# Side-chain swaps in a nanobody against a RelE/StbE family toxin

The target is a type II toxin-antitoxin system mRNA interferase toxin of the RelE/StbE family, from the Parcubacteria group.

Target sequence: MKVFFHKHFRKRFAKLPSKIKDKFDIQLELFYKNLHDERLNNHELHGKYINHRSINVTGDIRAVYRKTDTVMGSVLFVDIGTHPELYS

Starting nanobody (VHH), numbered sequentially along the chain: EVQLVESGGGLVQPGGSLRLSCAASGFNFQRYSYSWVRQAPGKGLEWIGRISLAGYTKYNPSLKSLVTISRDNSKNTLYLQMNSLRAEDTATYYCARTEAATGAMDYWGQGTTVTVSS

This is the structural model for those sequences.
């Protein structure tokens, strides 16, 4: 499985506090090992993010991803933030 | 077999720059974070910095202005760029595979030696 990051994700990620970046790194390590790990809270999204999924980073912060069409088994992280930030 | 192999060391003049490489094989490179560590002759280990799975870097504050860590997942290679080198930067430089959650370094390369001298 390969993981890619959209330019928009990278821009928002770069502005996050270092402690949040560290937590994302831990969650991404879990995601690589088992994307169904309960600690990820990996679930489908609807509405604005139809065909996307979310994993937890902190209690407040989520990372949003989708499967890509071009590389089998690959995912693209498209956004990261709180619920208000993701749906604004 | 998990392997990390450093290269790019050698003799460099004070004020010079050098880029070290760490080539990985035998495991999925992109699934890990990585650290650079150095050991000057007769001294203990000094942590230089770390790069996360997502490419986020942290540095030893005393070295932050002198070094840049990067990774190229397509080449299974970790890099250390060093600038404005001084005699005190003479050391053996190691790359290490690092767990994100604990910071533990479970596999180390054999090292590459950098000598900064006139």
């Amino acid at each position: 499985m390969k993981v890619f990051f959209h330019k928009h994700f990278r821009k928002r990620f770069a502005k996050l506090p270092s402690k949040i970046k560290d937590k994302f790194d831990i969650q991404l390590e879990l995601f690589y090992k088992n994307l169904h790990d309960e600690r990820l809270n990996n679930h489908e999204l609807h509405g604005k993010y139809i065909n996307h999924r979310s994993i937890n980073v902190t209690g407040d912060i989520r990372a949003v991803y989708r499967k890509t069409d071009t590389v089998m088994g690959s995912v693209l992280f498209v956004d990261i933030g709180t619920h208000p930030e993701l749906y604004s | 077999e998990v392997q990390l192999v450093e290269s790019g060391g050698g003799l460099v003049q004070p004020g010079g720059s050098l880029r070290l490489s760490c080539a990985a094989s035998g495991f999925n490179f992109q699934r890990y974070s990585y650290s650079w560590v150095r050991q000057a002759p007769g001294k203990g280990l000094e942590w230089i910095g770390r790069i996360s799975l997502a490419g986020y870097t942290k540095y030893n504050p005393s070295l932050k202005s002198l070094v840049t860590i990067s990774r190229d997942n397509s080449k299974n290679t970790l890099y250390l760029q060093m600038n404005s080198l001084r005699a005190e930067d003479t050391a053996t430089y190691y790359c290490a595979r690092t767990e994100a959650a604990t910071g533990a370094m479970d596999y180390w390369g054999q090292g590459t030696t950098v000598t900064v001298s006139s």

All structures and effects on binding are computed predictions rather than measurements.

## A54W

The starting nanobody serves as the reference, the best design so far, on which each variant is built and judged. Its A54, in CDR2, sits against the target's F5, F13 and F24. With tryptophan here, predicted binding is weaker, and the swap is dropped. The variant cannot be placed reliably on the target, so its contacts are unknown. An indole ring may be too large for the space among the phenylalanines.

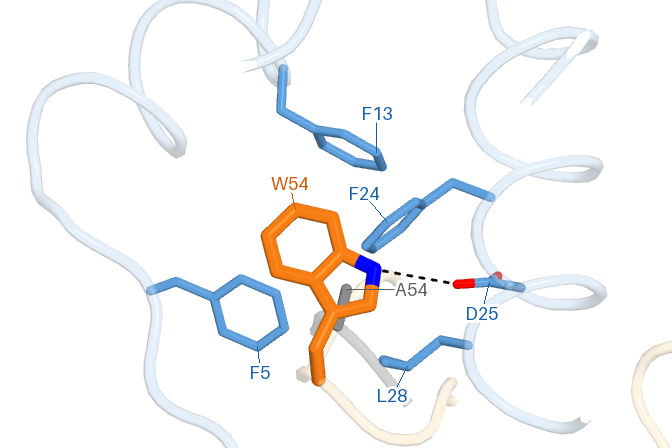
A54W is shown with the old side chain in gray, the new one in orange and target residues F5, F13, F24, D25 and L28 in blue. Dashes in these pictures mark polar contacts in a single prediction; the text goes by what most predictions agree on, which may be fewer bonds.

## S33G

Binder S33, in CDR1, only grazes the target's D25. Reducing it to glycine is predicted to be tolerated, and the reference stands. G33 has no consistent contact, while binder A54 gains a backbone hydrogen bond to D25 and loses touch with target F5. The serine side chain seems to contribute little.

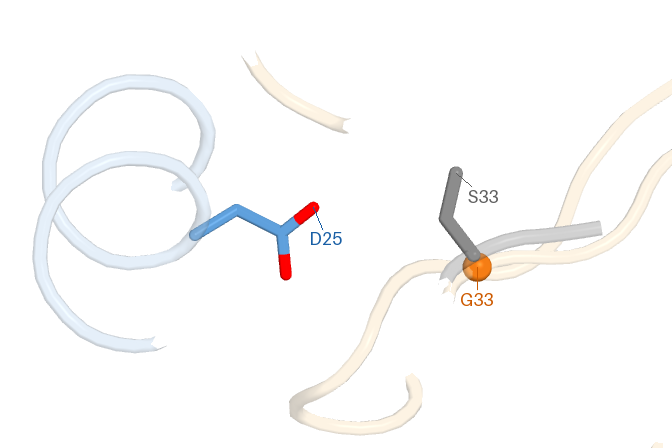
S33G is shown beside target D25.

## A100K

In CDR3, A100 lies against target D25, I26 and E29, with a backbone hydrogen bond to E29. Computed binding goes down when it becomes lysine, so alanine stays.

K100 keeps the backbone bond and forms a salt bridge with target D22, and binder E99 gains one with target K33. However, position 100 loses its packing against I26 and E29, and in CDR2, L53 parts from target D25 and A54 from target F5. The long side chain probably disturbs the fit more than the new charge pairs can repay.

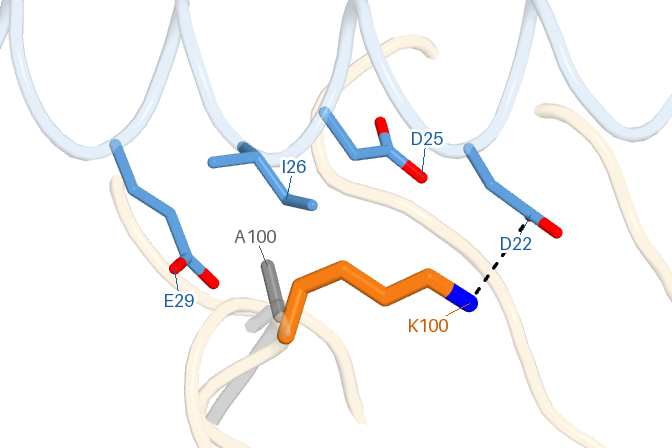
A100K is shown with target D22, D25, I26 and E29.

## A54D

This swap puts aspartate in place of the binder alanine that touches target F5, F13 and F24. The variant is predicted to bind far more weakly and is set aside. No dependable model of the complex emerges, but burying a carboxylate among aromatic rings would be expected to cost its hydration with little in return.

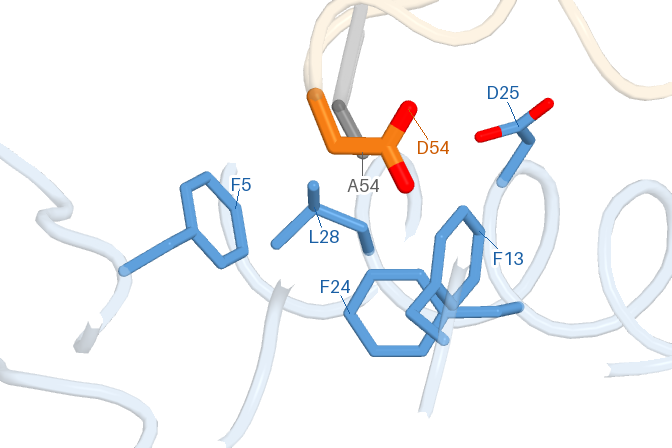
A54D is shown among target F5, F13, F24, D25 and L28.

## R31Y

The binder's R31, in CDR1, rests on target Y32. A tyrosine in its place leaves computed binding about level, and R31 is retained. Y31 also rests on Y32, although contacts with target K2, F13 and S18 lapse elsewhere. The positive charge appears dispensable.

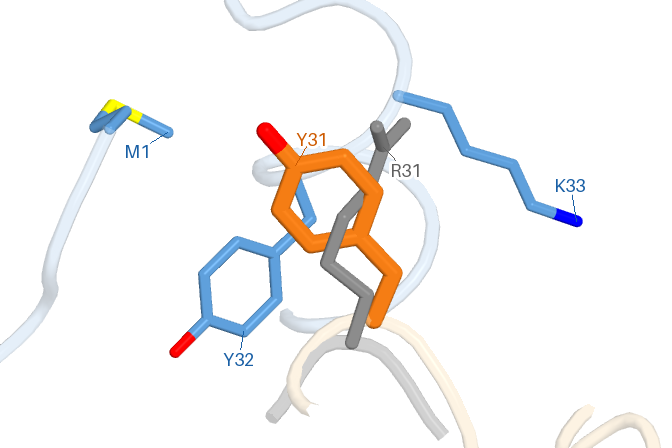
R31Y is shown near target M1, Y32 and K33.

## A101I

A101, in CDR3, touches target I26. Isoleucine is predicted to be tolerated without benefit, so the reference is unchanged. I101 lies against target E29 and L30 and makes a backbone hydrogen bond to E29. It may simply trade the old contact for others of similar worth.

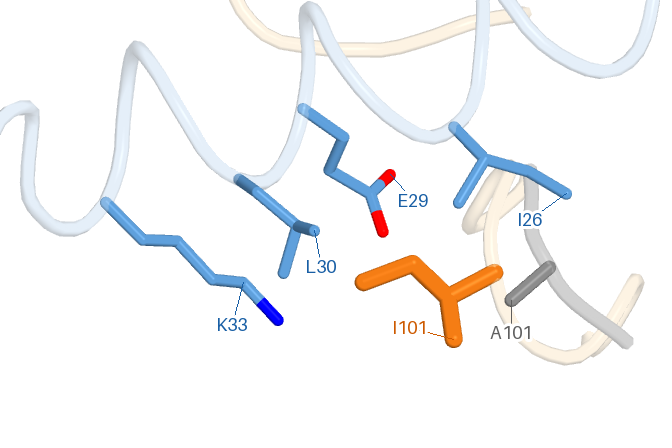
A101I is shown with target I26, E29, L30 and K33.

## Q30W and A100R

Tryptophan replaces CDR1's Q30, which hydrogen-bonds to the backbone of target M1 and touches K2 and Y32. Arginine replaces binder A100, next to target D25, I26 and E29. Together they are predicted to be severely damaging, and neither is kept. The modelled complex is too uncertain to read. Arginine may repeat the difficulty seen with lysine at position 100, but its effect cannot be separated from the tryptophan's.

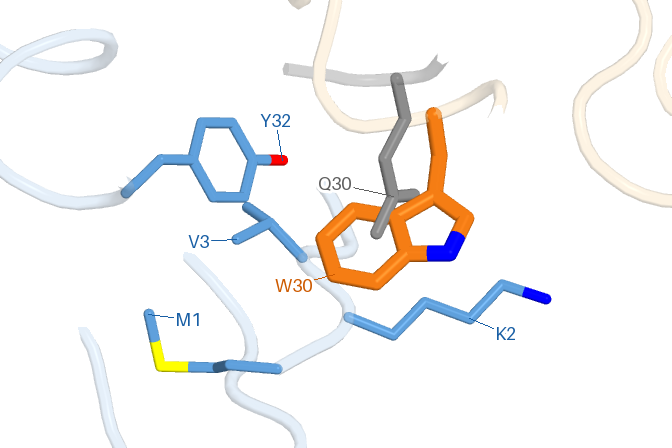
Q30W is shown with target M1, K2, V3 and Y32.

## Q30Y and R31E

Binder Q30, which contacts target M1, K2 and Y32, becomes tyrosine, and R31, also on Y32, becomes glutamate. Predicted binding is essentially unchanged, as is the reference. Y30 preserves the hydrogen bond to the M1 backbone and lies against M1, K2 and Y32, while E31 still meets Y32. This edge of the interface seems to accommodate both an added ring and a charge reversal.

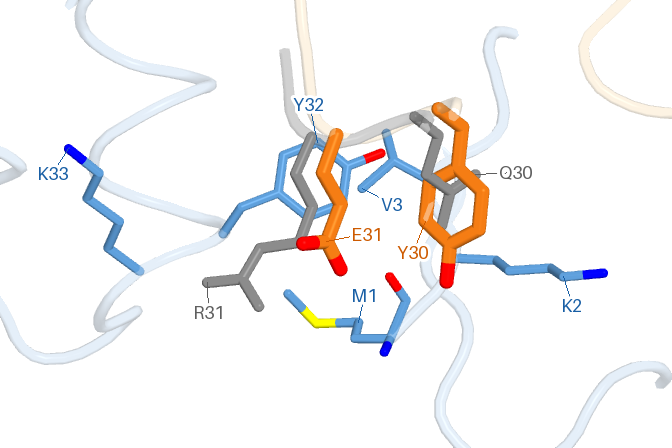
Q30Y and R31E are shown with target M1, K2, V3, Y32 and K33.

## E99L

E99, in CDR3, makes only marginal contact with target E29. With leucine here, the nanobody is predicted to bind more tightly, and this variant becomes the reference.

L99 is just as peripheral, while binder A101 gains a backbone hydrogen bond to E29 and gives up its contact with target I26. The likely benefit is the removal of a negative charge beside an acidic target residue, which may let the loop settle against E29.

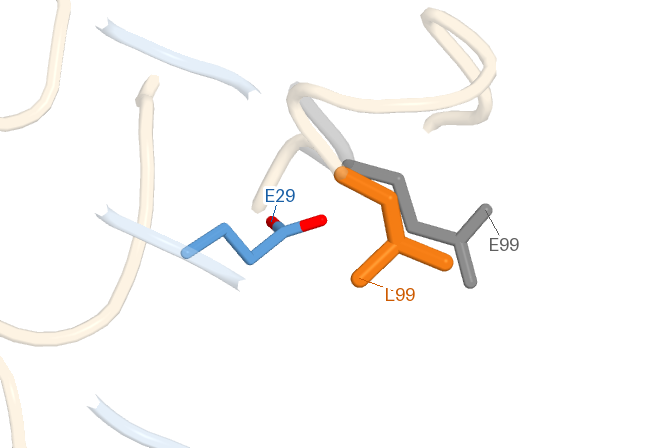
E99L is shown beside target E29.

## R31D and L53R

Aspartate replaces binder R31, on target Y32, and arginine replaces L53 in CDR2. The leucine nestles among target D25, L28, E29 and Y32 and bonds to D25 through its backbone. Computed binding goes down, and the pair is discarded.

D31 still touches Y32, and R53 retains the leucine's contacts except E29. Binder S33 gains a hydrogen bond to D25, while Q30 loses its packing against Y32. Since position 31 accepts tyrosine and glutamate, a charge in the partly hydrophobic site of L53 is the likelier cause, though no variant isolates it.

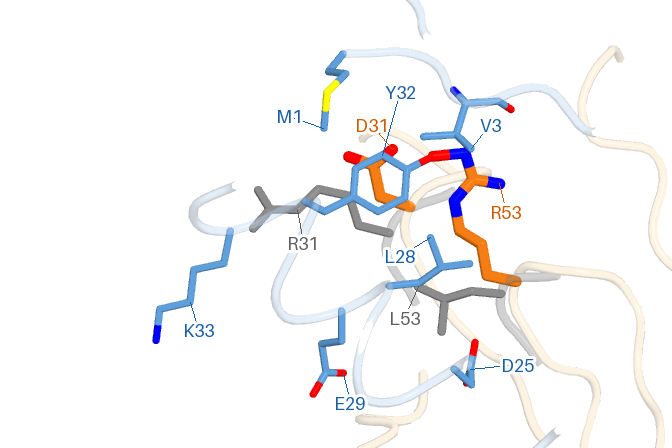
L53R and R31D are shown with target residues including D25, L28, E29 and Y32.

## Q30F and Y56Q

In the reference, binder Q30 touches target K2 and Y32 and hydrogen-bonds to Y32 and the M1 backbone. Y56, in CDR2, lies across target F13, S18 and K21. Swapping them for phenylalanine and glutamine, respectively, is predicted to be damaging, and the reference holds.

F30 touches M1, K2 and Y32 without hydrogen bonds. Q56 keeps K21 and bonds to target D22 but leaves F13 and S18, and binder L53 loses its backbone bond to target D25. Loss of the ring at 56 is a plausible cause, although either swap could contribute.

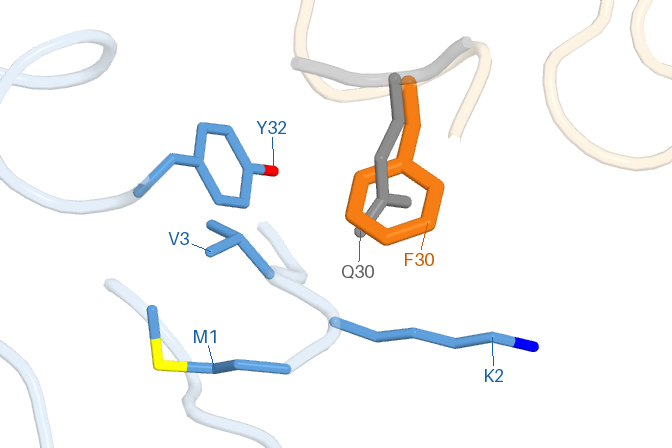
Q30F is shown with target M1, K2, V3 and Y32.

## A101S

Binder A101 now engages the target through a backbone hydrogen bond to E29. Serine makes little difference to computed binding and is not adopted. It keeps that bond and adds another to E29, while binder Y56 loses contact with target S18. The added bond may do little more than replace one with water.

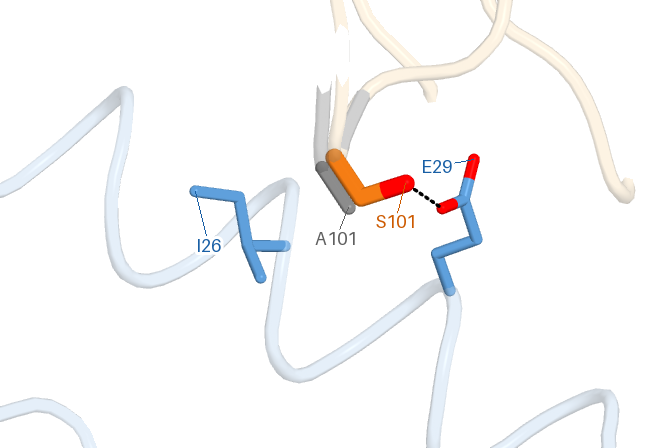
A101S is shown with target I26 and E29.

## A101I alongside L99

Isoleucine again replaces binder A101, this time in a reference where the alanine's backbone already bonds to target E29. Predicted binding stays about the same, and alanine remains. I101 retains the bond and adds contact with target E29 and L30. Extra packing at this position apparently brings no net gain.

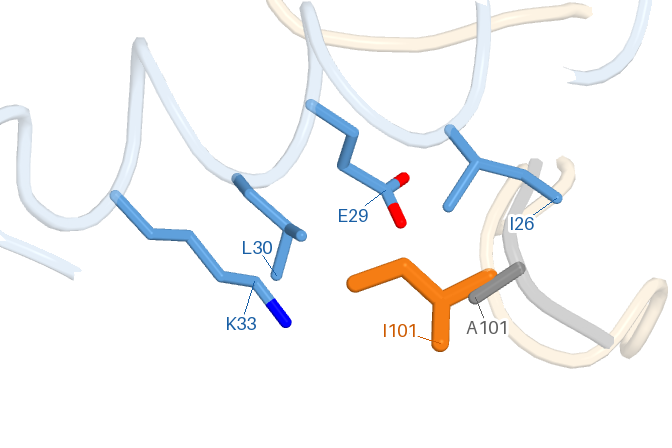
A101I is shown near target I26, E29, L30 and K33.

## Q30E

Glutamate replaces binder Q30, a residue of nearly the same shape that touches target K2 and hydrogen-bonds to Y32 and the M1 backbone. Computed binding goes up, and Q30E joins E99L in the reference.

E30 keeps only the packing against Y32, so the contacts do not explain the gain. Longer-range attraction to target K2 is possible, but no salt bridge is modelled.

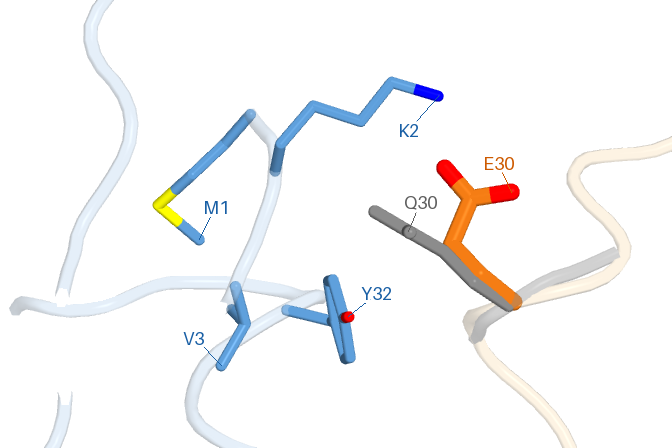
Q30E is shown with target M1, K2, V3 and Y32.

## A100Y

Tyrosine takes the place of binder A100, which fits against target D25, I26 and E29. The variant is predicted to bind more weakly and is not carried forward. Y100 reaches target D22 with a hydrogen bond and keeps the backbone bond to E29, but loses its packing against E29. CDR2 gains hydrogen bonds to D25 while its L53 loses packing there. As with lysine, a larger residue seems to shift a fit that suits alanine.

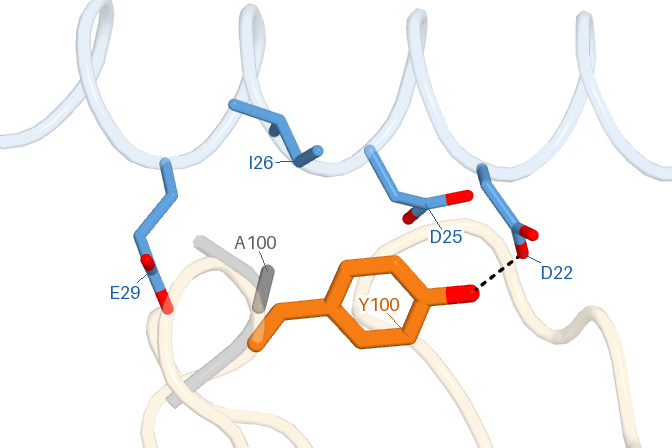
A100Y is shown with target D22, D25, I26 and E29.

## Y56W and L99D

Binder Y56, which touches target S18 and K21 in this reference, becomes tryptophan, and L99, at the fringe of target E29, becomes aspartate. Predicted binding is much weaker, and both swaps are dropped.

W56 contacts target F13, K21, D22 and D25 and hydrogen-bonds to D25, while binder L53 loses its hold on D25. D99 brings a negative charge close to E29. Repulsion there would agree with the E99L result, though the bulky tryptophan may share the blame.

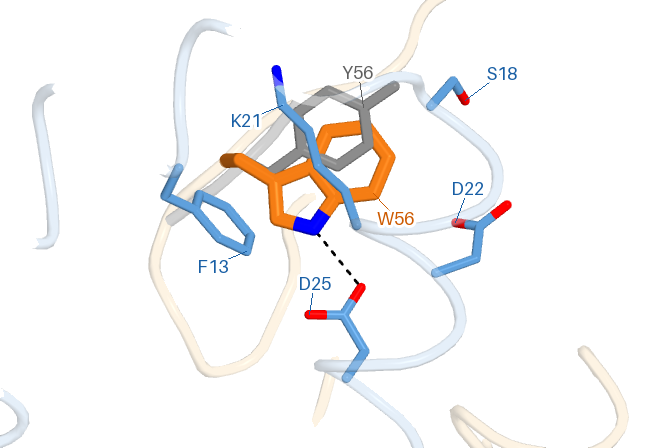
Y56W is shown with target F13, S18, K21, D22 and D25.

## L99Y

Binder L99, in glancing contact with target E29, is swapped for tyrosine. The change is predicted to be tolerated, and leucine stays in the reference. Y99 likewise hardly reaches E29. That such different uncharged residues perform alike suggests that the absence of negative charge matters more here than shape.

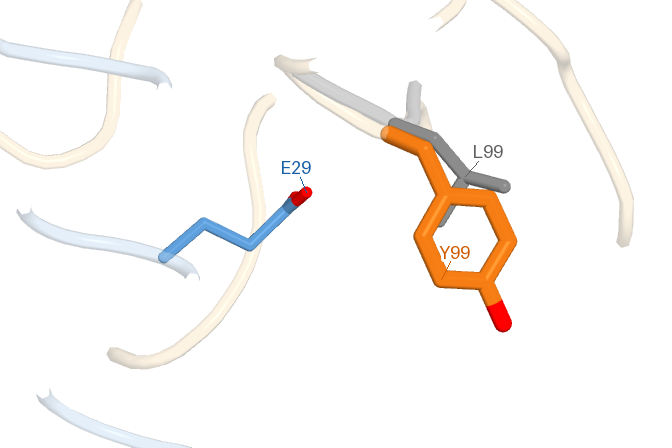
L99Y is shown beside target E29.

## S33E and R50S

Glutamate replaces binder S33, which brushes target D25, and serine replaces CDR2's R50, which has no persistent target contact in the reference. Computed binding goes down sharply, and the pair is rejected. E33 sits close to the like-charged D25, and S50 makes no lasting contact. Both swaps make the binder more negative opposite an acidic surface, so repulsion is a reasonable inference, with the share of each unknown.

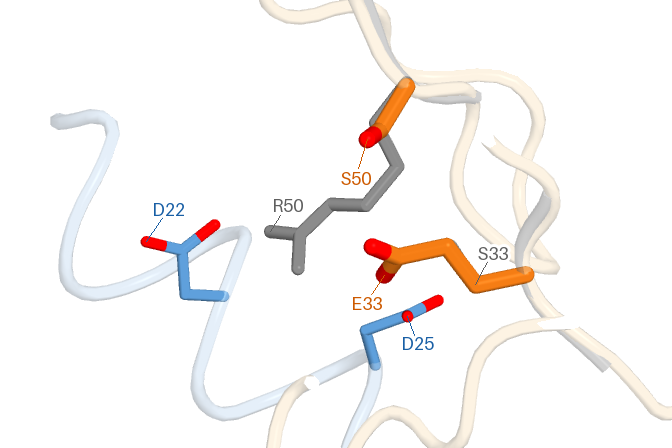
S33E and R50S are shown with target D22 and D25.

## S52G and A54I

In CDR2, glycine replaces S52, which lies against target D25, and isoleucine replaces A54, beside target F5, F13 and F24. The combination is predicted to be advantageous and becomes the reference.

G52 scarcely contacts D25. I54 meets target F5, F9 and F13 and forms a backbone hydrogen bond with target R10. Isoleucine plausibly fills the aromatic patch better than alanine without the bulk of tryptophan, and glycine may give the loop room to adjust. Neither swap is tested alone, so the credit belongs to the pair.

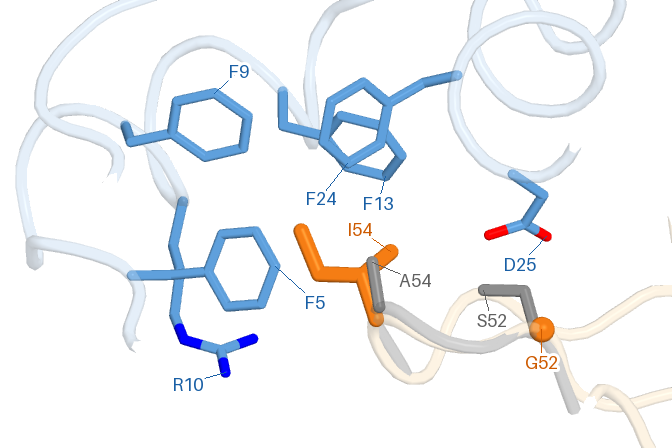
A54I and S52G are shown with target F5, F9, R10, F13, F24 and D25.

## Q30E, S52G, A54I and E99L combined

The best design carries these four swaps. It is predicted to bind far more tightly than the starting nanobody, and its interface is modelled with confidence.

Final sequence: EVQLVESGGGLVQPGGSLRLSCAASGFNFERYSYSWVRQAPGKGLEWIGRIGLIGYTKYNPSLKSLVTISRDNSKNTLYLQMNSLRAEDTATYYCARTLAATGAMDYWGQGTTVTVSS

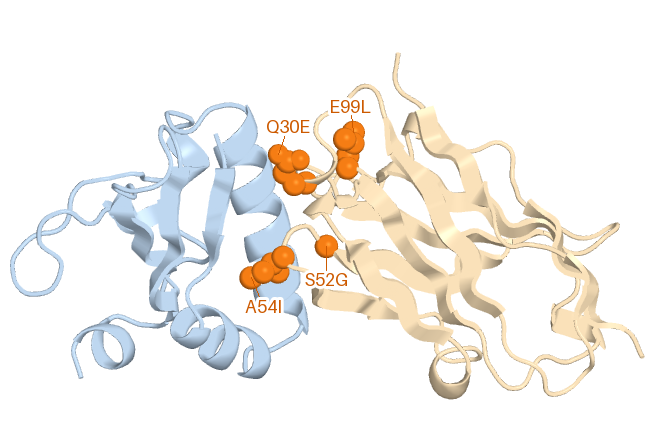
The final complex is shown with the target in pale blue, the binder in pale orange and the side chains that differ from the start as orange spheres.

## What the predictions favor for this target

The target offers an aromatic patch around F5, F9 and F13, next to an acidic helical face bearing D22, D25 and E29. The binder's CDR2 carries most of the modelled interface. The predictions favor leucine at 53, against target L28 and Y32, a medium-sized hydrophobic residue at 54, accompanied here by glycine at 52, and tyrosine at 56, across target F13, S18 and K21. The support for these choices comes largely from paired swaps. Binder R50 and K58 both form salt bridges with target D22 in the final model.

In CDR3, the predictions favor a small residue at 100 and an uncharged one at 99, with the backbones of 100 and 101 bonding to target E29. In CDR1, glutamate is preferred at 30, for reasons the contacts leave open. Binder positions 31 and 101 accept varied side chains.

The changes to avoid are aspartate or tryptophan at binder position 54, large residues at 100, and acidic residues at 99 or, probably, 33, which face the acidic helix. Added hydrogen bonds and salt bridges do not by themselves raise computed binding, particularly when the surrounding packing suffers.